Interviewer: The target is a carrier domain-containing protein, or possibly one domain of it. Its sequence is: MNTAPRYIALRRILSESARLDVPVDQIEDATDLYDHGLSSLATVQIMLAVEDAFDIEIPDAMLTRRLFQSIDSLAAAVLSLAVNKAEV

The starting design is a 71-residue minibinder: NIPSEEREERLERFRRELEEHVRELEKLAEPVTSLEAAWAFREYWLGVAANNWPALIAVDIVYPRLKERLQ

A model of the two together, with the target as the first chain:
Amino acid sequence: MNTAPRYIALRRILSESARLDVPVDQIEDATDLYDHGLSSLATVQIMLAVEDAFDIEIPDAMLTRRLFQSIDSLAAAVLSLAVNKAEV
Amino acid sequence: NIPSEEREERLERFRRELEEHVRELEKLAEPVTSLEAAWAFREYWLGVAANNWPALIAVDIVYPRLKERLQ
């Protein structure tokens, strides 16, 4: 289980928004979230929460089923988009 | 905080595309007459829509309506 700040924040967002069939702390970083009850409808709320939490805009081209497949896929997108914003 | 004009335009395009997909899927769902066929309808259209986020969401709007109608 990755303990980087973005992973902690993503797990919090999922616990609040995804309505998974097990507690989020029992889900591995690579586990398929759709296999645990993630609906496509829940992905709207997750997308908005991720954009707000990380102050990013997820491009339309990245908004696919694959983006929401795992904590790892969300974390990779966050890392990619946040790195392009210089922070002091 | 005030959303950017680009974010607002993006959300409006999303809303429009979602409404179109919902209408099309509701028409396609009209002949579905069993819960088994409704689940197959959902699985098929989720596969077709894998790279189309508004369409993915439309499936999850339409399927519960279809399931309720058939119960």

What is the site like?

Designer: Its helices present nonpolar side chains, including V44, M47, L48 and F68, with L63 on a loop. The target also offers the acidic E51, D52, E57 and D60, the polar S40 and T43, and the basic R65. Every structure and outcome here is a computed prediction, with nothing measured in a lab.

Interviewer: What does W53->F do to the starting binder?

Designer: It is predicted to weaken binding. Binder W53, on helix 3, hydrogen-bonds to target T43 and rests against V44, M47, L63 and F68. Phenylalanine is smaller and cannot donate that bond, but this design has no reliable pose to show what happens.

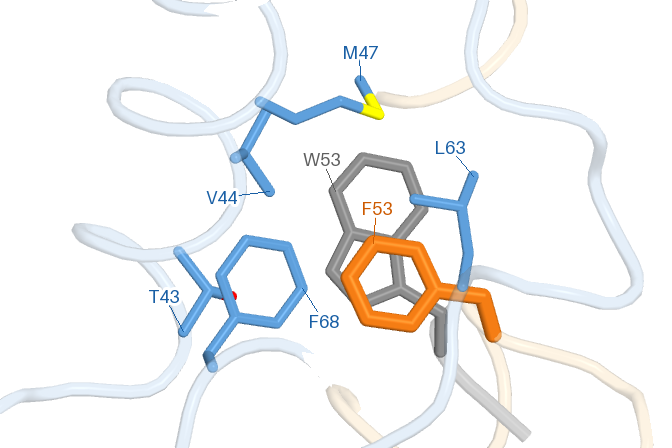
Binder W53->F beside target T43, V44, M47, L63 and F68, with the old side chain gray, the new one orange and target residues blue. The close-ups each come from a single predicted structure, whose polar contacts are dashed; some don't hold up in repeat predictions, and the text doesn't count them.

Interviewer: And R10->K/W53->L?

Designer: The pair scores below the start. On helix 1, binder R10 forms salt bridges with target E51, E57 and D60 and hydrogen-bonds to the I58 backbone. Both replacements offer fewer hydrogen-bonding groups, though their placement is uncertain and neither can be blamed alone.

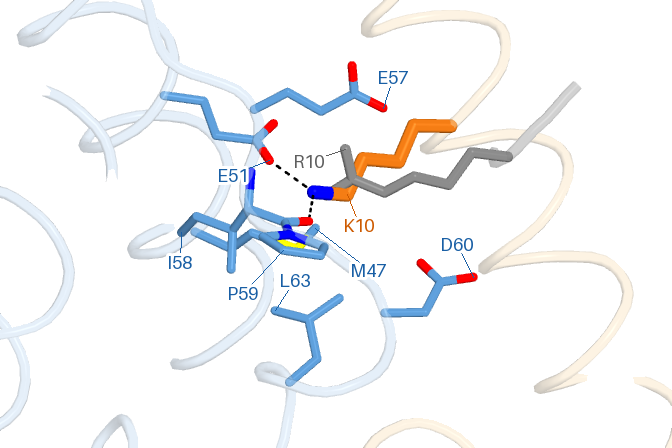
Binder R10->K near target E51, E57, I58 and D60.

Interviewer: What about R10->T?

Designer: Predicted binding is far weaker than for the start. The new contacts cannot be read with confidence, but a short, neutral threonine presumably cannot replace arginine among the target's acids.

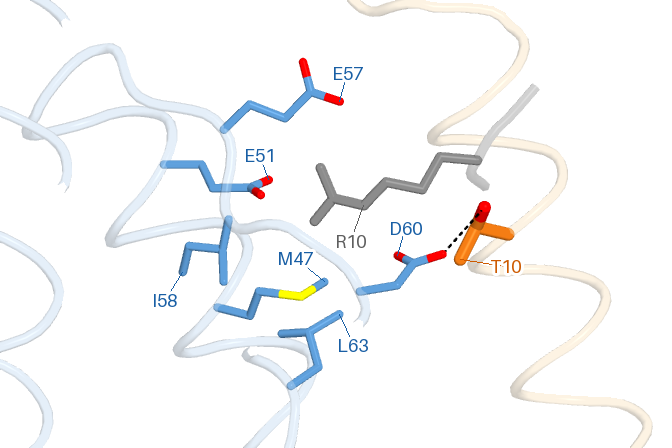
Binder R10->T with target E51, E57, I58 and D60.

Interviewer: How does the binder's own D60->E fare?

Designer: It underperforms the start in silico. Binder D60, on helix 3, sits against target S40 and hydrogen-bonds to its side chain and backbone. Glutamate keeps the charge but adds length, which may spoil that geometry; there is no dependable pose to check.

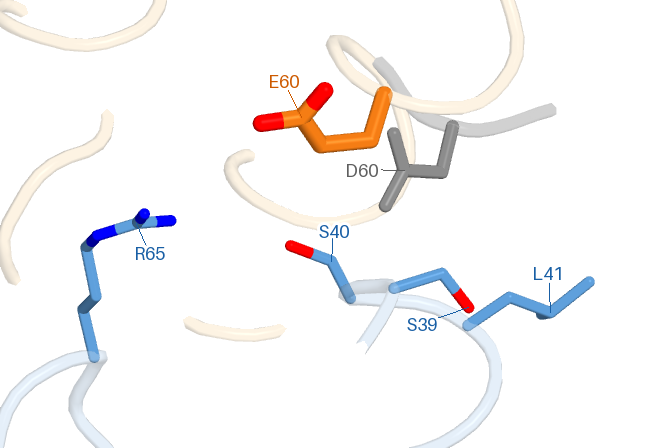
Binder D60->E beside target S39, S40, L41 and R65.

Interviewer: What happens with F14->Y/I57->F?

Designer: That design is predicted to bind more weakly than the start. Binder F14, on helix 1, touches target V44, while binder I57, on helix 3, lies against target S40, L41 and V44. Added bulk might crowd this surface, but the new arrangement is unresolved and the effects cannot be separated.

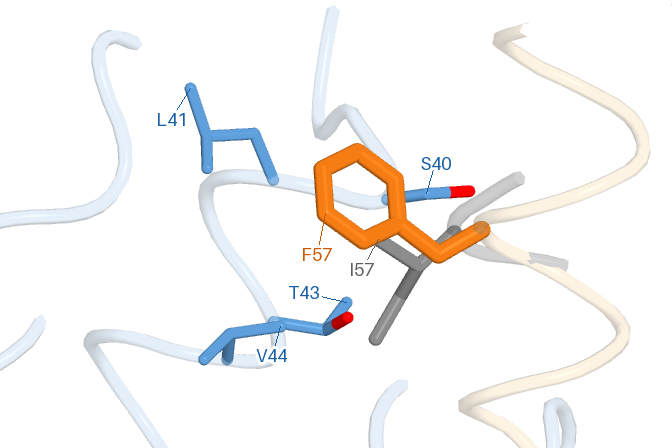
Binder I57->F with target S40, L41, T43 and V44.

Interviewer: And S4->G?

Designer: Predicted binding is stronger, making this the best design so far, and G4 carries forward. Neither serine nor glycine at this binder loop position keeps a steady hold on the target, and binder R10 loses its salt bridge to target D60. The contacts do not explain the gain.

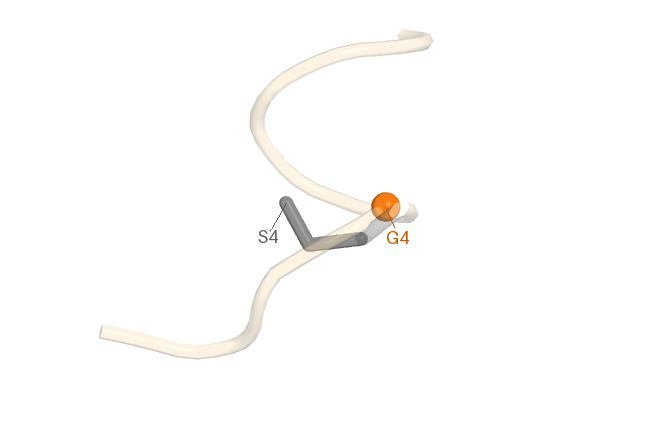
Binder S4->G, with the old binder laid onto the new pose and no target residue close enough to draw.

Interviewer: With G4 in place, what does W53->F do?

Designer: It scores far below the best design so far. Tryptophan's hydrogen bond to target T43 is no longer possible, and its packing against T43, V44, M47, L63 and F68 may suffer too. That is an inference, since the variant cannot be placed reliably.

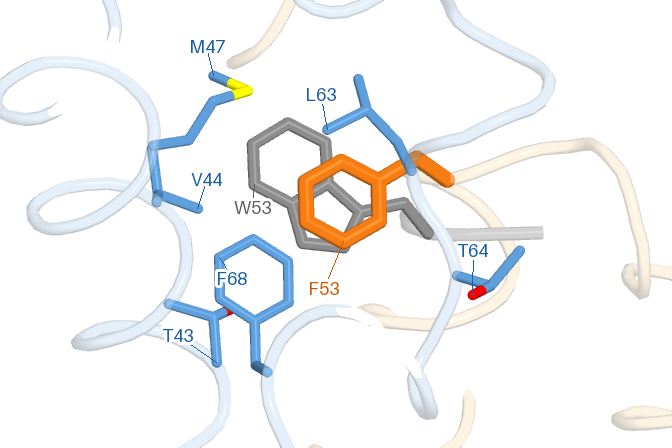
Binder W53->F among target T43, V44, M47, L63, T64 and F68.

Interviewer: How about E6->T?

Designer: This design is predicted to bind far more tightly, so T6 joins G4 in the best design so far. Binder E6, in the opening loop, puts a negative charge near target E57. Threonine makes no lasting contact, so the likely benefit is relief from repulsion. Binder N1 also gains hydrogen bonds to target E57 and the target D60 backbone, and binder R10 regains its salt bridge to that aspartate.

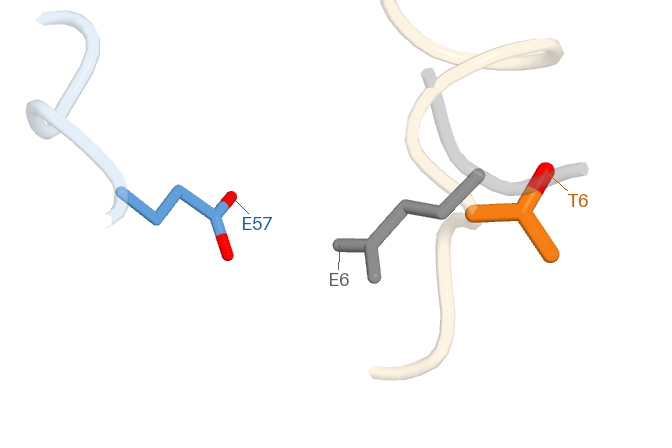
Binder E6->T near target E57.

Interviewer: What comes of L18->A/W53->F?

Designer: It outperforms the best design so far in silico, and both mutations carry forward. Binder position 18, on helix 1, has no stable target contact before or after. Binder F53 nestles against target T43, V44, L63 and F68, giving up the T43 hydrogen bond and the M47 contact.

Elsewhere, binder R7, F14 and L46 gain packing against target L48, M47 and R65 respectively, while R7 loses its salt bridge to target E51 and binder I57 leaves target L41. Since W53->F alone underperforms in earlier backgrounds, its effect may depend on A18, T6 or both. Neither mutation in this pair can take the credit alone.

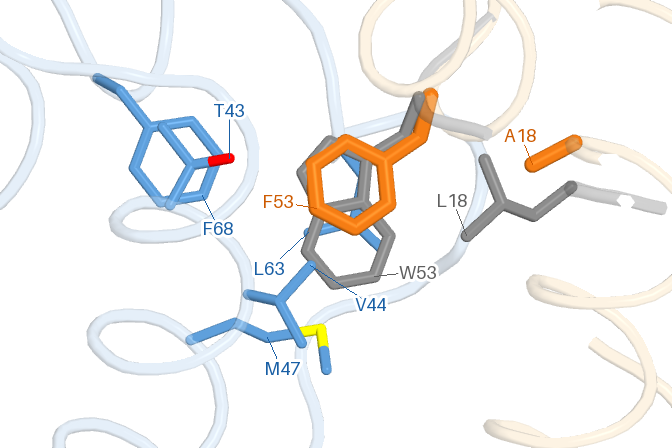
Binder L18->A/W53->F with target T43, V44, M47, L63 and F68.

Interviewer: And L46->A/A50->L?

Designer: Predicted binding is much weaker. Binder L46, on helix 2, leans on target R65, a contact alanine loses. At binder loop position 50, leucine keeps the backbone-to-backbone hydrogen bond with R65 and adds packing against it, apparently without compensating.

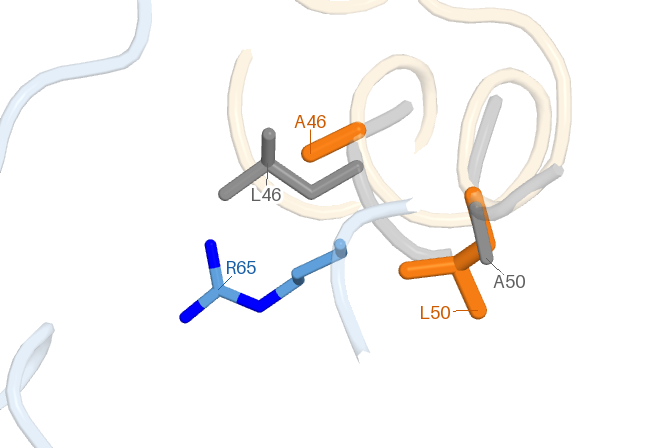
Binder L46->A/A50->L beside target R65.

Interviewer: What does A50->L do by itself?

Designer: It scores below the best design so far. The backbone bond to target R65 persists and leucine adds packing, so the contacts do not account for the drop. The pair's larger loss suggests that removing binder L46 has its own cost.

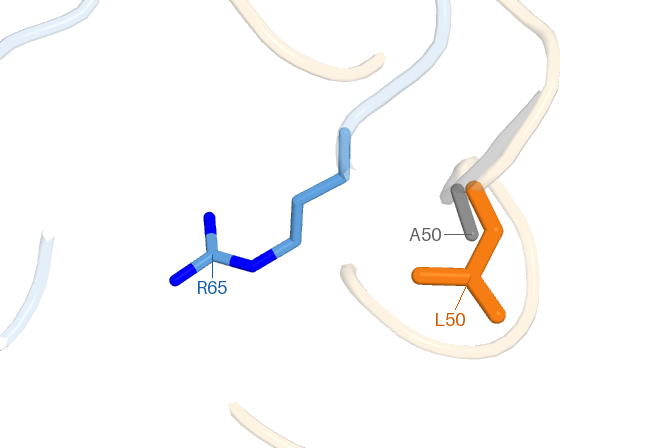
Binder A50->L beside target R65.

Interviewer: How does F14->H compare?

Designer: It underperforms in silico. In the best design so far, binder F14 lies against target M47, D60 and L63. Histidine trades that packing for a hydrogen bond to target D60, while binder F53 picks up M47. The polar bond seems a poor exchange for nonpolar coverage.

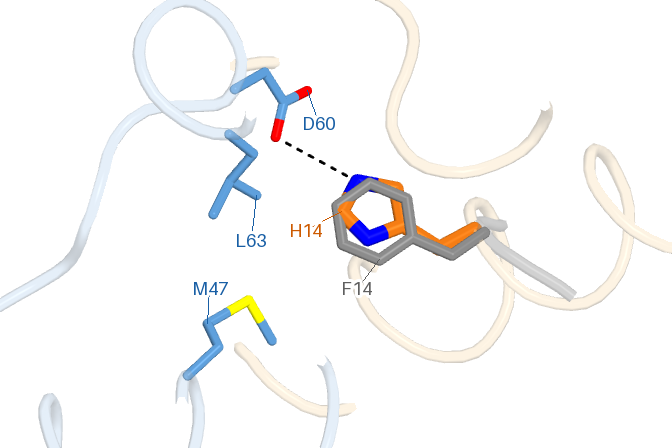
Binder F14->H with target M47, D60 and L63.

Interviewer: What about F14->M/I57->V?

Designer: Predicted binding is essentially unchanged, and the pair is not carried forward. Binder M14 only grazes target D60 and L63. Binder V57 brushes target S40, L41 and V44, where isoleucine sits firmly against S40 and V44. Binder F53 gains contact with target M47, perhaps offsetting the lighter packing.

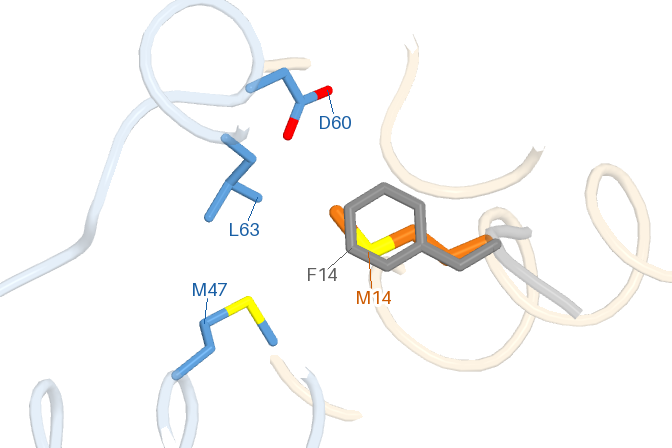
Binder F14->M near target M47, D60 and L63.

Interviewer: And F14->Y alone?

Designer: It is predicted to bind more weakly. Tyrosine retains the packing against target M47, D60 and L63 and adds a hydrogen bond to that D60, while binder F53 gains M47. However, binder R10 loses its salt bridges to target E57 and D60, and binder L46 leaves target R65. The hydroxyl may compete with R10 for the aspartate.

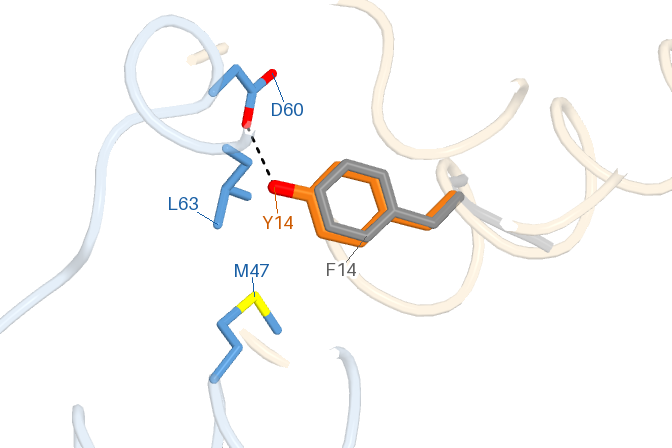
Binder F14->Y beside target M47, D60 and L63.

Interviewer: What does R10->K/F53->M give?

Designer: A design that scores far below the best so far. Binder K10 holds target E51 and the I58 backbone but loses E57 and D60. Binder M53 keeps phenylalanine's partners and adds target M47. Binder R7 gains a salt bridge to target E51 while losing its bonds to D52 and the L48 backbone. The thinner polar network is a plausible cause, though methionine may contribute.

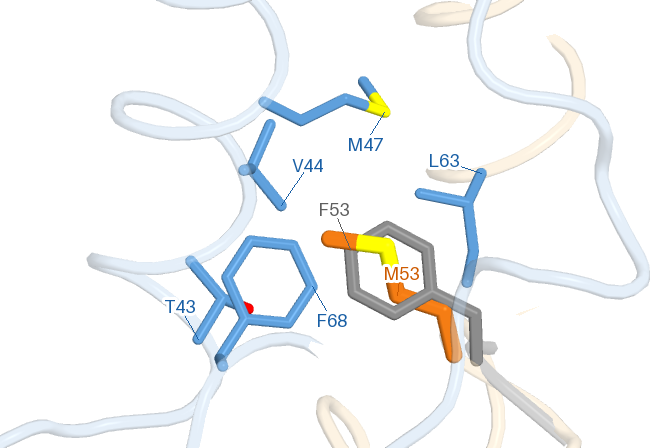
Binder F53->M among target T43, V44, M47, L63 and F68.

Interviewer: How about R7->S/R42->D?

Designer: Together they are predicted to weaken binding. Binder R7, on helix 1, pairs with target D52, lies against L48 and hydrogen-bonds to its backbone; serine merely skims L48. On helix 2, binder D42 removes a positive charge near target R65 but forms no steady contact. Binder D60 also loses its bond to the target S40 side chain. These losses probably outweigh any eased repulsion.

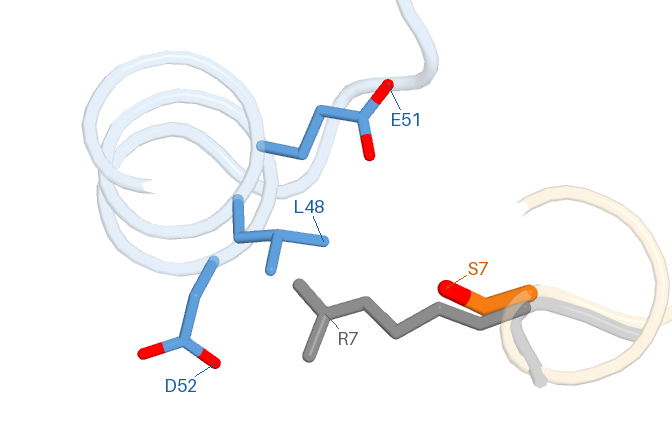
Binder R7->S near target L48, E51 and D52.

Interviewer: And R10->K on its own?

Designer: It underperforms the best design so far in silico. Lysine retains the salt bridge to target E51 but loses E57, D60 and the I58 backbone, and binder R7 loses its bond to the target L48 backbone. Charge alone seems insufficient: arginine's broad guanidinium group can engage several partners at once.

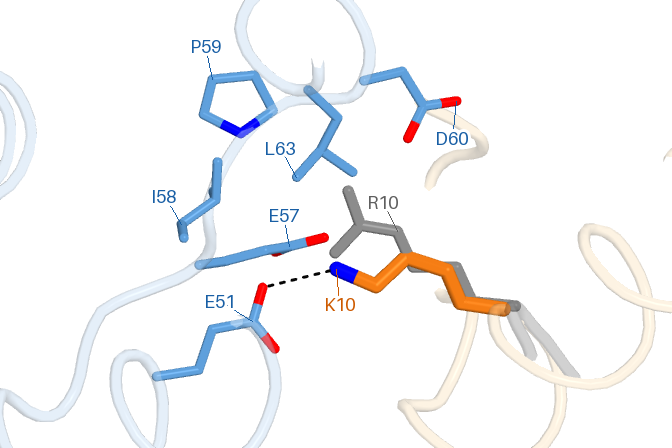
Binder R10->K with target E51, E57, I58 and D60.

Interviewer: What happens with L46->D/I57->Y?

Designer: Predicted binding is far weaker. Binder D46 replaces packing against target R65 with a salt bridge, while binder Y57 keeps target S40 but loses V44. A charge pair, which is costly to strip of water, may not repay the lost nonpolar contact, though neither mutation is isolated.

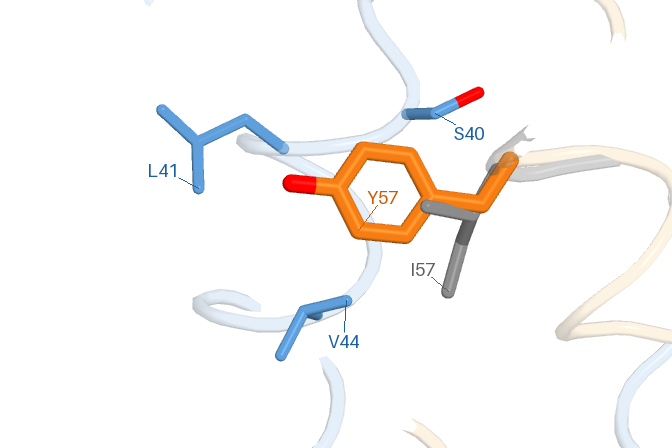
Binder I57->Y beside target S40, L41 and V44.

Interviewer: Which design is best overall?

Designer: The one carrying S4->G/E6->T/L18->A/W53->F, predicted to bind far more tightly than the start, with a confidently modelled interface. Its sequence is: NIPGETREERLERFRREAEEHVRELEKLAEPVTSLEAAWAFREYWLGVAANNFPALIAVDIVYPRLKERLQ

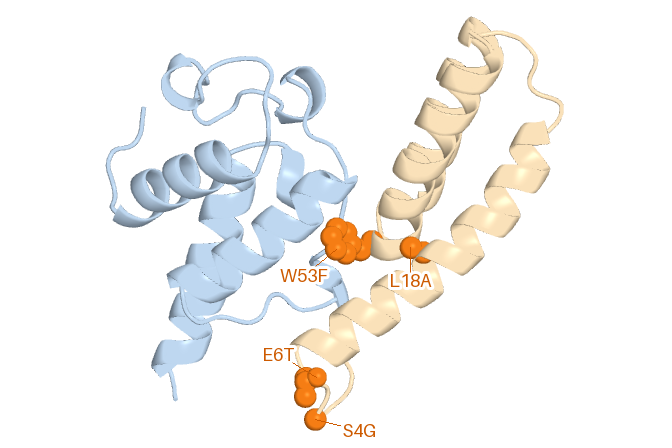
The whole final complex, with the target pale blue, the binder pale orange and side chains that differ from the start as orange spheres.

Interviewer: What does this target want from a binder?

Designer: The predictions favor arginine at binder position 10, facing target E51, E57 and D60, and probably at 7, facing target L48 and D52. In the binder's opening loop, they favor neutral threonine over glutamate at 6 and, for unclear reasons, glycine at 4.

Nonpolar binder side chains carry the modelled packing: F14 against target M47 and L63, L46 along target R65, I57 over target V44, and an aromatic ring at 53 against target V44, L63 and F68. Phenylalanine at 53 is favored only in the design that also has T6 and A18, while M14 with V57 is tolerated. Aspartate at binder position 60 suits target S40, and alanine suits position 50, whose backbone bonds to target R65.

On the binder, the predictions argue against negative charge near target E57, lysine or threonine at 10, polar rings at 14, leucine at 50 and glutamate at 60. Large aromatics at 57 also look unfavorable, though they appear only in paired mutations. A new hydrogen bond or salt bridge is best judged by the packing and neighboring bonds it displaces.